# Fitting a minibinder to a NUDIX hydrolase

The target is a NUDIX hydrolase from Actinomycetota, a member of an enzyme family known for cleaving nucleoside diphosphate derivatives. The site is a largely hydrophobic patch of β-strands, bordered by loops and a helix. A 63-residue minibinder lies across it, using its second and third helices.

Target sequence: MFTTLWTSPSVSPTGAPLCCVGAVLVRDRRILLIQRKNPPAKNLWSVPGGHVELGESWHAAVEREVREETSLEARCGKFLGWVEREASGSRYLIADFEIDADNIDEASPRDDASDLIFASHAELDQLELTPGLLDFLTRHNVLGS

Starting binder: MTPEEFLAKMDAFIAKIDDKKYKFDSQQFKNLFIELLRDGNTEGAEMTRKKFEEHLAEVRAAQ

Backbone model:
Amino acid sequence: MFTTLWTSPSVSPTGAPLCCVGAVLVRDRRILLIQRKNPPAKNLWSVPGGHVELGESWHAAVEREVREETSLEARCGKFLGWVEREASGSRYLIADFEIDADNIDEASPRDDASDLIFASHAELDQLELTPGLLDFLTRHNVLGS
Amino acid sequence: MTPEEFLAKMDAFIAKIDDKKYKFDSQQFKNLFIELLRDGNTEGAEMTRKKFEEHLAEVRAAQ
């Protein structure tokens, strides 16, 4: 059961939000994260993801972003919930999905990912994550407690 | 209101949006709503419906 994720911005951005996806892959109590190469979250760790393209389904966007950023061929699964974020004058509305993939040992960082990790719960607490990610993962009990 | 009635209202609203980005975003909300219903995720579909209604209010205010 997913509840609406919300990190409240103190200022409402103008215009329609940008639609994005995020991909949550957990294997052996470790979550796949990438280190962002480019602004606005340069050097911070997040789940793979990005914009939904014109004519693209949400599931297709998830699978494409995972392939582009990690080289994995993913299968998009269960919708987890919505995340809202503001950055650089833009408002982002992010739909996060669970994914699975074969051959996770073949993951390699590409495109907007400078590095990647399958992070344990302890490692999650030590990494510099994008704003709101840890709260989302905790609220949805992604790694278990 | 039935899912079919809500979808018809979404279509009617989307048809009247002039801005290309707002129209694209509105269509993406509709597409996700349909996908979640097809998958049997009624709770996710309801969350998405509510988020879409907030989006529509924002589009109306911008136009």

All structures and binding effects described here are computed, and none has been measured. Each mutant is compared with the working design, the best sequence up to that point, which is initially the starting binder. Replacements are always in the binder.

## Helix 2 and the aromatic patch

Binder L32 sits among the target's W58, W82 and F97. What does L32→M do?

Prediction: The replacement is neutral, and leucine stays. Methionine still reaches target W58 and F97 but loses W82. A flexible hydrophobic chain of similar size appears to be an adequate substitute.

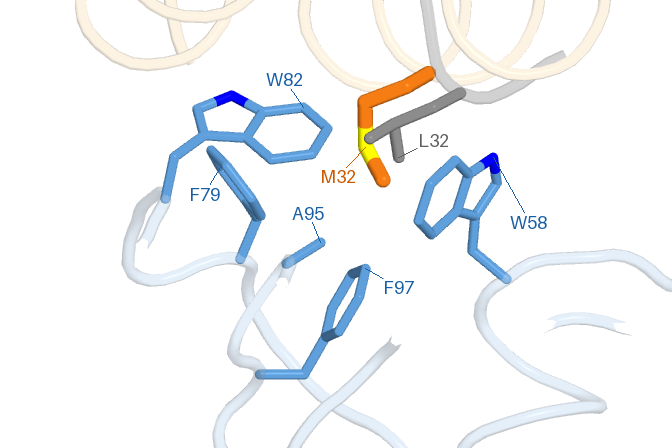
L32→M near target W58, W82 and F97, with the old side chain in gray, the new one in orange and target residues in blue. Dashes in these pictures mark polar contacts in a single prediction; only those that persist from model to model count as bonds in the text.

Further along helix 2, E35 only grazes target S57 and H59. How does E35→H fare?

Prediction: The calculation has no preference, so E35 remains. Histidine rests against target H59 and hydrogen-bonds to it, while binder F24 loses contact with target V52. The new bond may add little because water competes for the same groups.

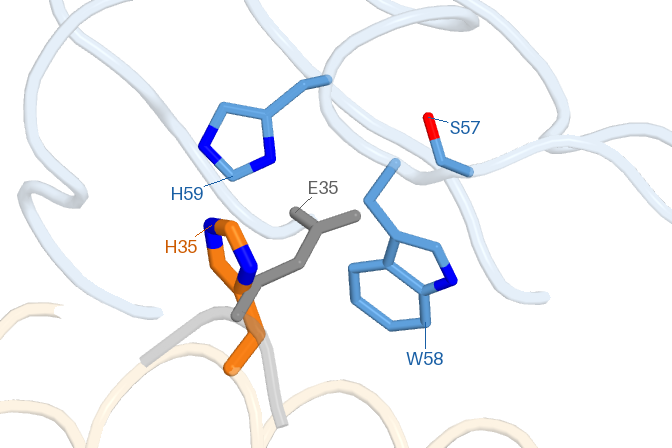
E35→H beside target S57, W58 and H59.

Binder F29 lies on target C19, W82 and L93, while E43 in helix 3 has no lasting contact. What follows from F29→W with E43→I?

Prediction: Binding is expected to be about the same, and neither replacement is kept. Tryptophan meets the same target residues and I43 finds no partner, suggesting that the larger ring fits without burying more useful surface.

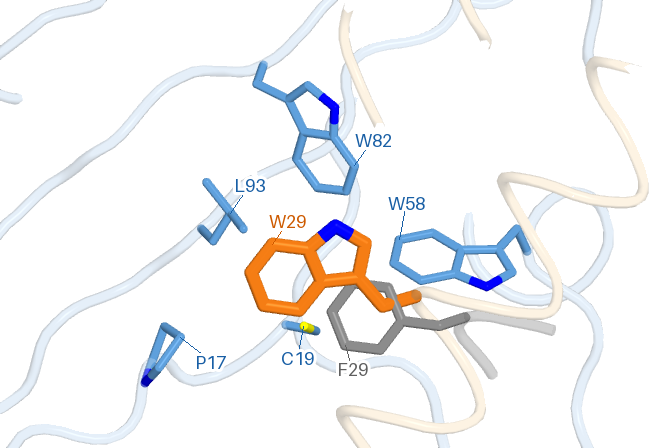
F29→W near target C19, W82 and L93.

Binder Y22 touches target A16. Binder Q28 lies against target V52 and W58, and hydrogen-bonds to W58 and the backbone of E56. What about Y22→I with Q28→I?

Prediction: The pair is neutral and is set aside. I22 contacts target W6 instead. I28 loses the E56 bond but retains the packing and the W58 bond, which uses the binder's own backbone. Those surviving contacts may be sufficient.

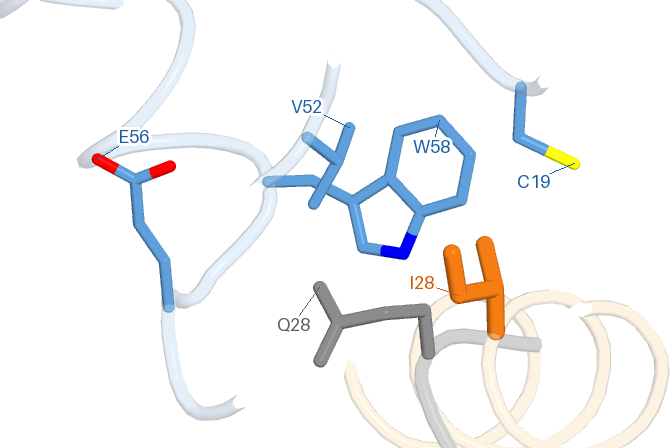
Q28→I among target V52, E56 and W58.

## Where helices 2 and 3 meet the site's edges

Binder L36 leans on target F79, and binder E43 has no steady partner. What happens with L36→G and E43→W?

Prediction: The calculation disfavors this mutant, which is dropped. No reliable bound arrangement emerges, so its contacts are unknown. Glycine removes the hydrophobic side chain and tends to loosen helices, though W43 could also contribute.

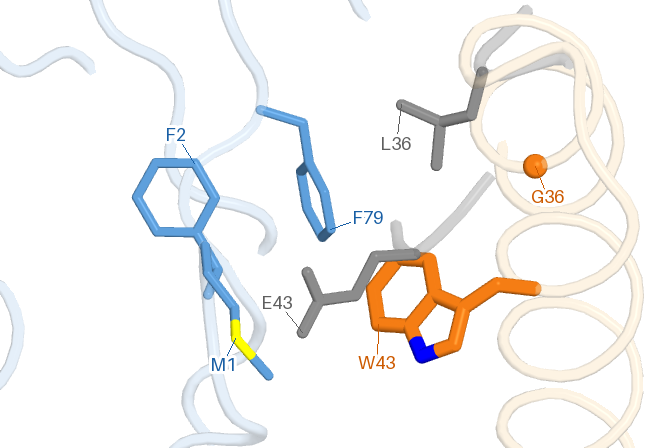
L36→G and E43→W, overlaid on the working design's pose, near target M1, F2 and F79.

And L36→R alone, at that same contact with target F79?

Prediction: Arginine is predicted to destabilize the complex, so L36 stays. The binder's placement becomes uncertain. A charged group is probably a poor substitute for leucine against an aromatic ring.

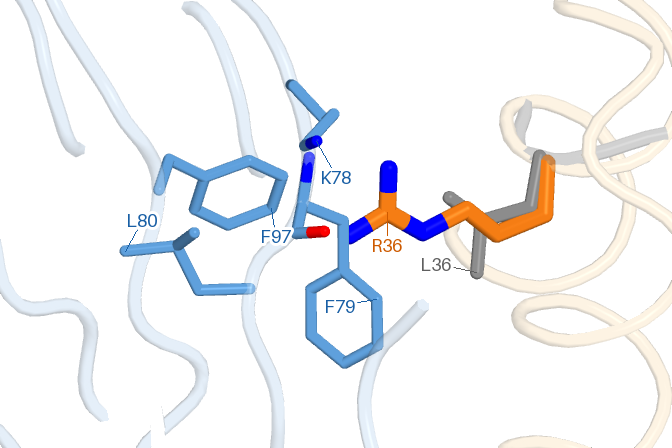
L36→R, overlaid on the working design's pose, near target K78, F79 and L80.

Binder E35 lies just within reach of target S57 and H59. What is the effect of E35→V?

Prediction: It is neutral, leaving the working design as it is. Valine makes no persistent target contact, which suggests that glutamate contributes little in this version of the binder.

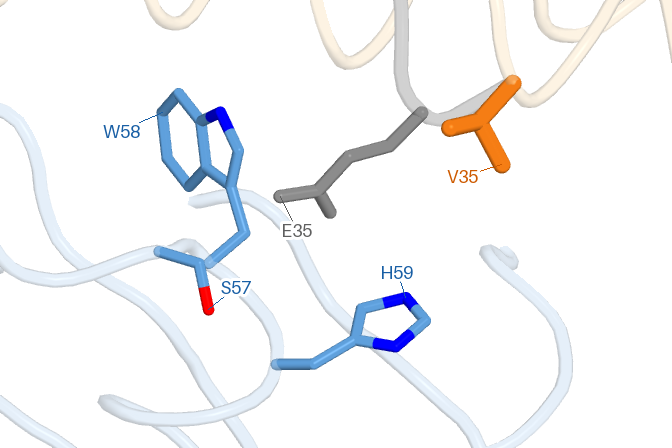
E35→V beside target S57, W58 and H59.

In helix 3, binder E58 forms a salt bridge with target R91. What if E58→L accompanies E35→I at the lightly engaged position 35?

Prediction: Computed binding is essentially unchanged, and both glutamates stay. I35 has no steady contact, L58 settles against target A16, P17 and R91, and binder T48 loses its packing with target W82. The new nonpolar contacts may roughly repay the losses.

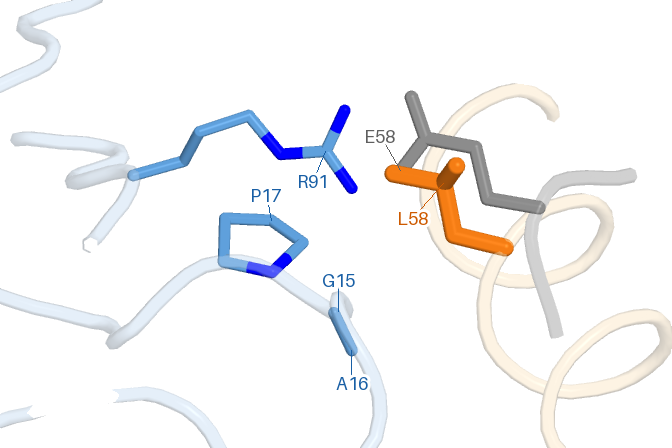
E58→L near target A16, P17 and R91.

## Around the target's W58, F79 and W82

Binder L32 contacts target W58, W82 and F97, whereas binder M47 merely brushes target F2 and W82. How does L32→Y with M47→V compare?

Prediction: This mutant is predicted to bind worse and is not retained. It cannot be placed with confidence. Tyrosine may be too bulky or polar for leucine's space, but its effect cannot be separated from that of V47.

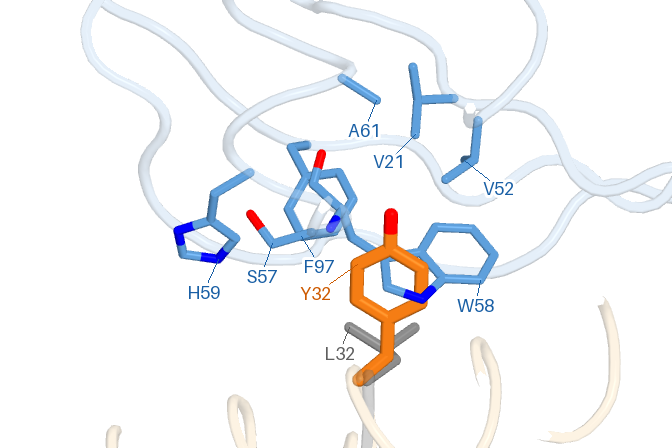
L32→Y, overlaid on the working design's pose, near target V52, W58 and F97.

What about L36→Y, at the contact with target F79, together with E43→V at the unengaged position 43?

Prediction: The combination is deleterious and is discarded, with no dependable model of the complex. Along with the glycine and arginine mutants, it suggests that position 36 suits a medium-sized aliphatic side chain.

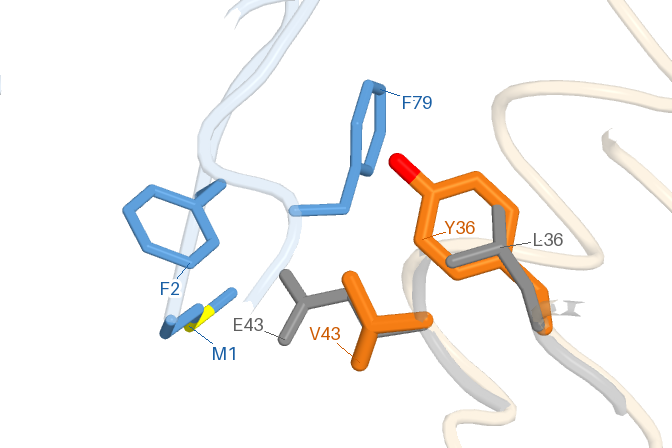
L36→Y and E43→V, overlaid on the working design's pose, near target F2 and F79.

Between them, binder F29 and L32 cover target C19, W58, W82, L93 and F97. What do F29→K and L32→A do?

Prediction: They are disfavored by the calculation, and neither is carried forward. The binding geometry is unresolved. Lysine would bring a charge onto a hydrophobic surface and alanine would leave a gap, so either could be responsible.

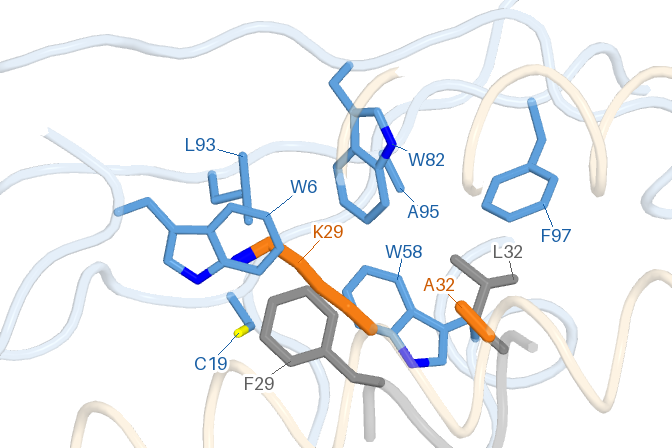
F29→K and L32→A among target W58, W82, L93 and F97.

Binder T48 touches and hydrogen-bonds to target W82, one of the rings surrounding binder L32. What comes of L32→F with T48→L?

Prediction: The complex is expected to be less stable, so the working design stands. There is no trustworthy pose to inspect. Phenylalanine may crowd the aromatic patch, and leucine lacks threonine's hydrogen-bonding hydroxyl.

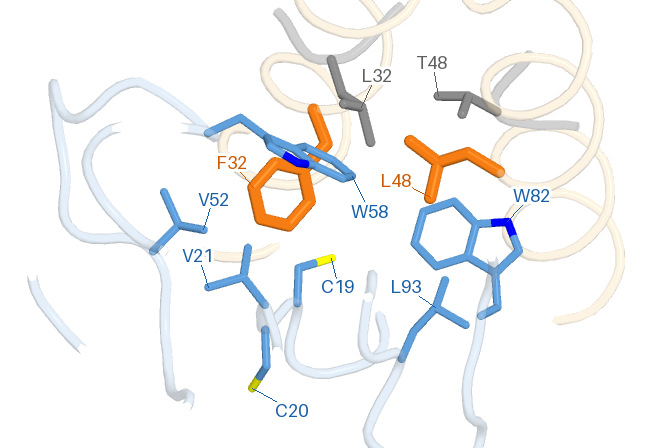
L32→F and T48→L near target V52, W58 and W82.

## The start of helix 2 and the neighboring loops

Binder D25 rests against target C19. How does D25→T fare?

Prediction: It is strongly favored by the calculation and enters the working design. T25 touches target P17 and C19 and hydrogen-bonds to the P17 backbone. Binder Y22 gains a bond to the backbone of target G15, and binder Q28 reaches C19, although binder F24 loses target V52 and E53. Threonine probably suits this spot because its hydroxyl can donate a hydrogen bond and its methyl group can meet nonpolar neighbors. Charged aspartate offers neither and is costly to bury.

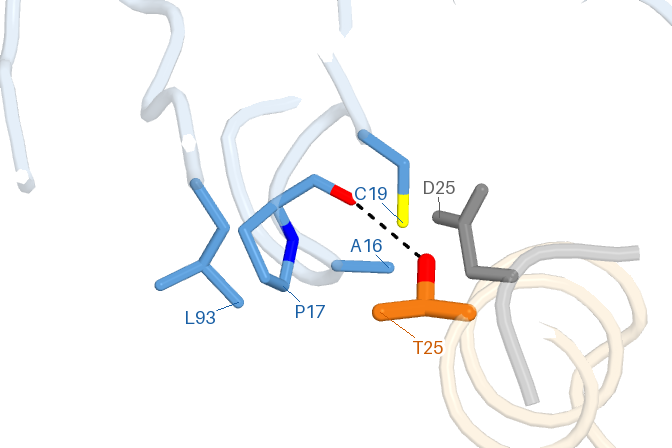
D25→T beside target A16, P17 and C19.

Binder Y22 now lies along target G15, A16 and P17, bonded to the G15 backbone, while binder K21 skims A16. What happens with K21→I and Y22→V?

Prediction: The mutant is predicted to bind far worse and is dropped. I21 reaches target P13, but V22 hardly meets A16. Lost contact between the ring and the loop is a likely cause. The earlier mutant with Y22→I may be neutral because, without T25, tyrosine is less engaged.

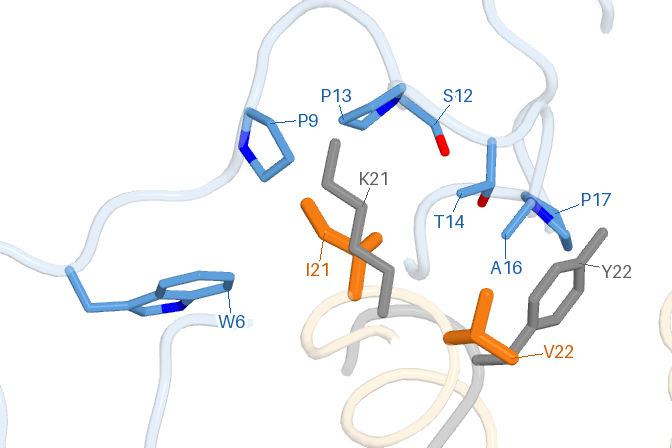
K21→I and Y22→V near target P13, A16 and P17.

Binder F24 contacts target L54, and N41, in a binder loop, grazes target K78 and F79. What is the effect of F24→I with N41→S?

Prediction: The pair is beneficial, and both replacements join the working design. I24 keeps the L54 contact, and S41 has no steady partner. Binder Q28 gains a hydrogen bond to the backbone of target V52, while binder E35 meets target S57 and bonds to the W58 backbone. Binder T25 and L32 lose touch with target C19 and F79, respectively. Helix 2 may be settling differently, but neither replacement can be credited alone.

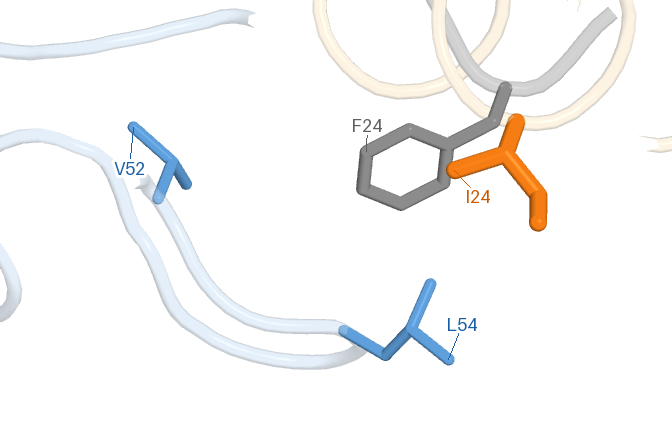
F24→I beside target V52 and L54.

Binder F29 now sits on target W82 and L93, while L56 in helix 3 makes no lasting contact. What about F29→I with L56→M?

Prediction: Together they are predicted to stabilize the complex, and both are kept. I29 has the same partners, and M56 remains unengaged. Binder L32 regains target F79, while binder Q28 loses its packing against target W58. Isoleucine might fit the strands more comfortably, but the contacts do not clearly explain the gain.

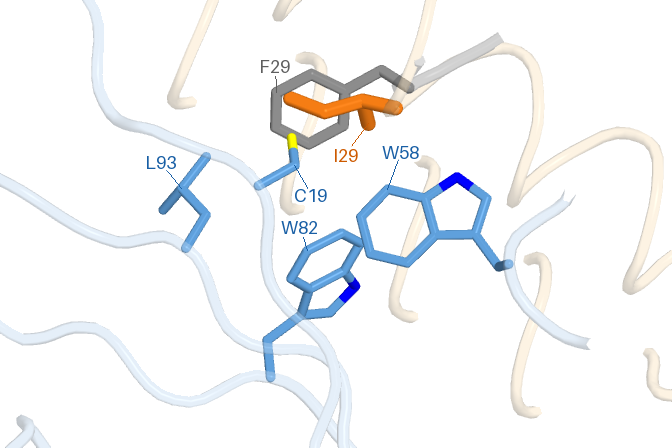
F29→I near target C19, W82 and L93.

At this stage binder Y22 touches target G15 and A16 without its earlier hydrogen bond, and binder I24 meets target L54. How do Y22→F and I24→M compare?

Prediction: The calculation rates them about level with the working design, which is retained. F22 and M24 keep the same partners, and binder Q28 again lies against target W58. The ring at position 22 seems to matter more than its hydroxyl.

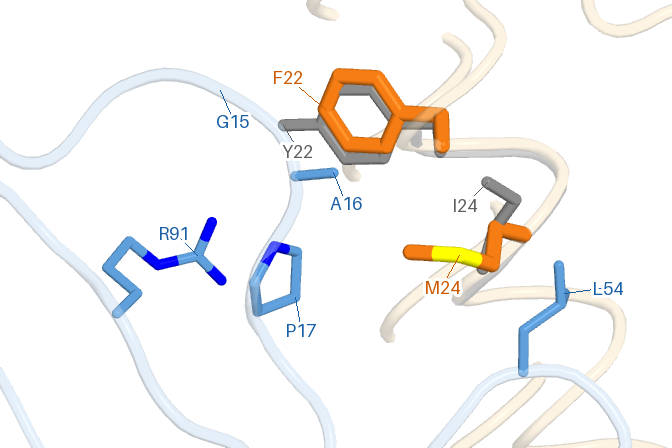
Y22→F and I24→M near target G15, A16 and L54.

## What this target wants from a binder

The best design overall carries F24→I, D25→T, F29→I, N41→S and L56→M. It is predicted to bind far better than the start, and its interface is modelled with confidence.

Final binder: MTPEEFLAKMDAFIAKIDDKKYKITSQQIKNLFIELLRDGSTEGAEMTRKKFEEHMAEVRAAQ

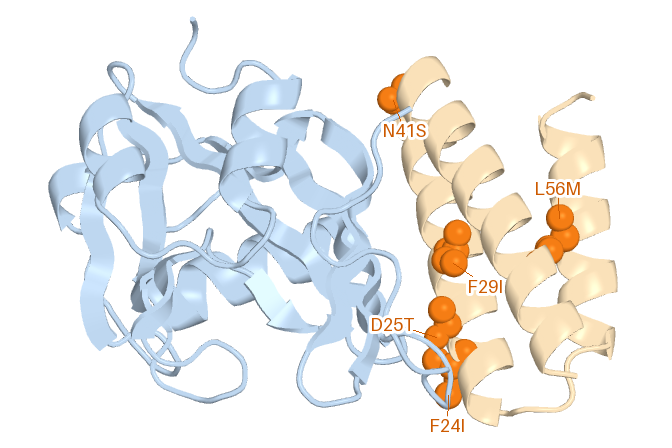
The final complex, with the target in pale blue, the binder in pale orange and side chains that differ from the start as orange spheres.

The predictions favor an aliphatic face on helix 2, with binder I29, L32 and L36 covering target W58, F79, W82, L93 and F97. Position 29 also accommodates aromatic rings, and position 32 accepts methionine. The clearest single preference is for threonine over aspartate at position 25, where it bonds to the backbone of target P17. With T25 present, the predictions favor keeping an aromatic ring at position 22, while isoleucine or methionine at 24 serves against target L54.

Polar contacts surround this core. Binder Q28, E35 and D39 hydrogen-bond around target V52, W58 and H59. On helix 3, T48 bonds to target W82, and K51 and E58 pair with target E84 and R91. Not all are necessarily required, since mutants at 28, 35 and 58 are neutral in the starting binder.

The calculation argues against arginine at 36. On the less direct evidence of paired replacements, it also disfavors glycine or tyrosine there, alanine or an aromatic ring at 32, lysine at 29, and valine at 22.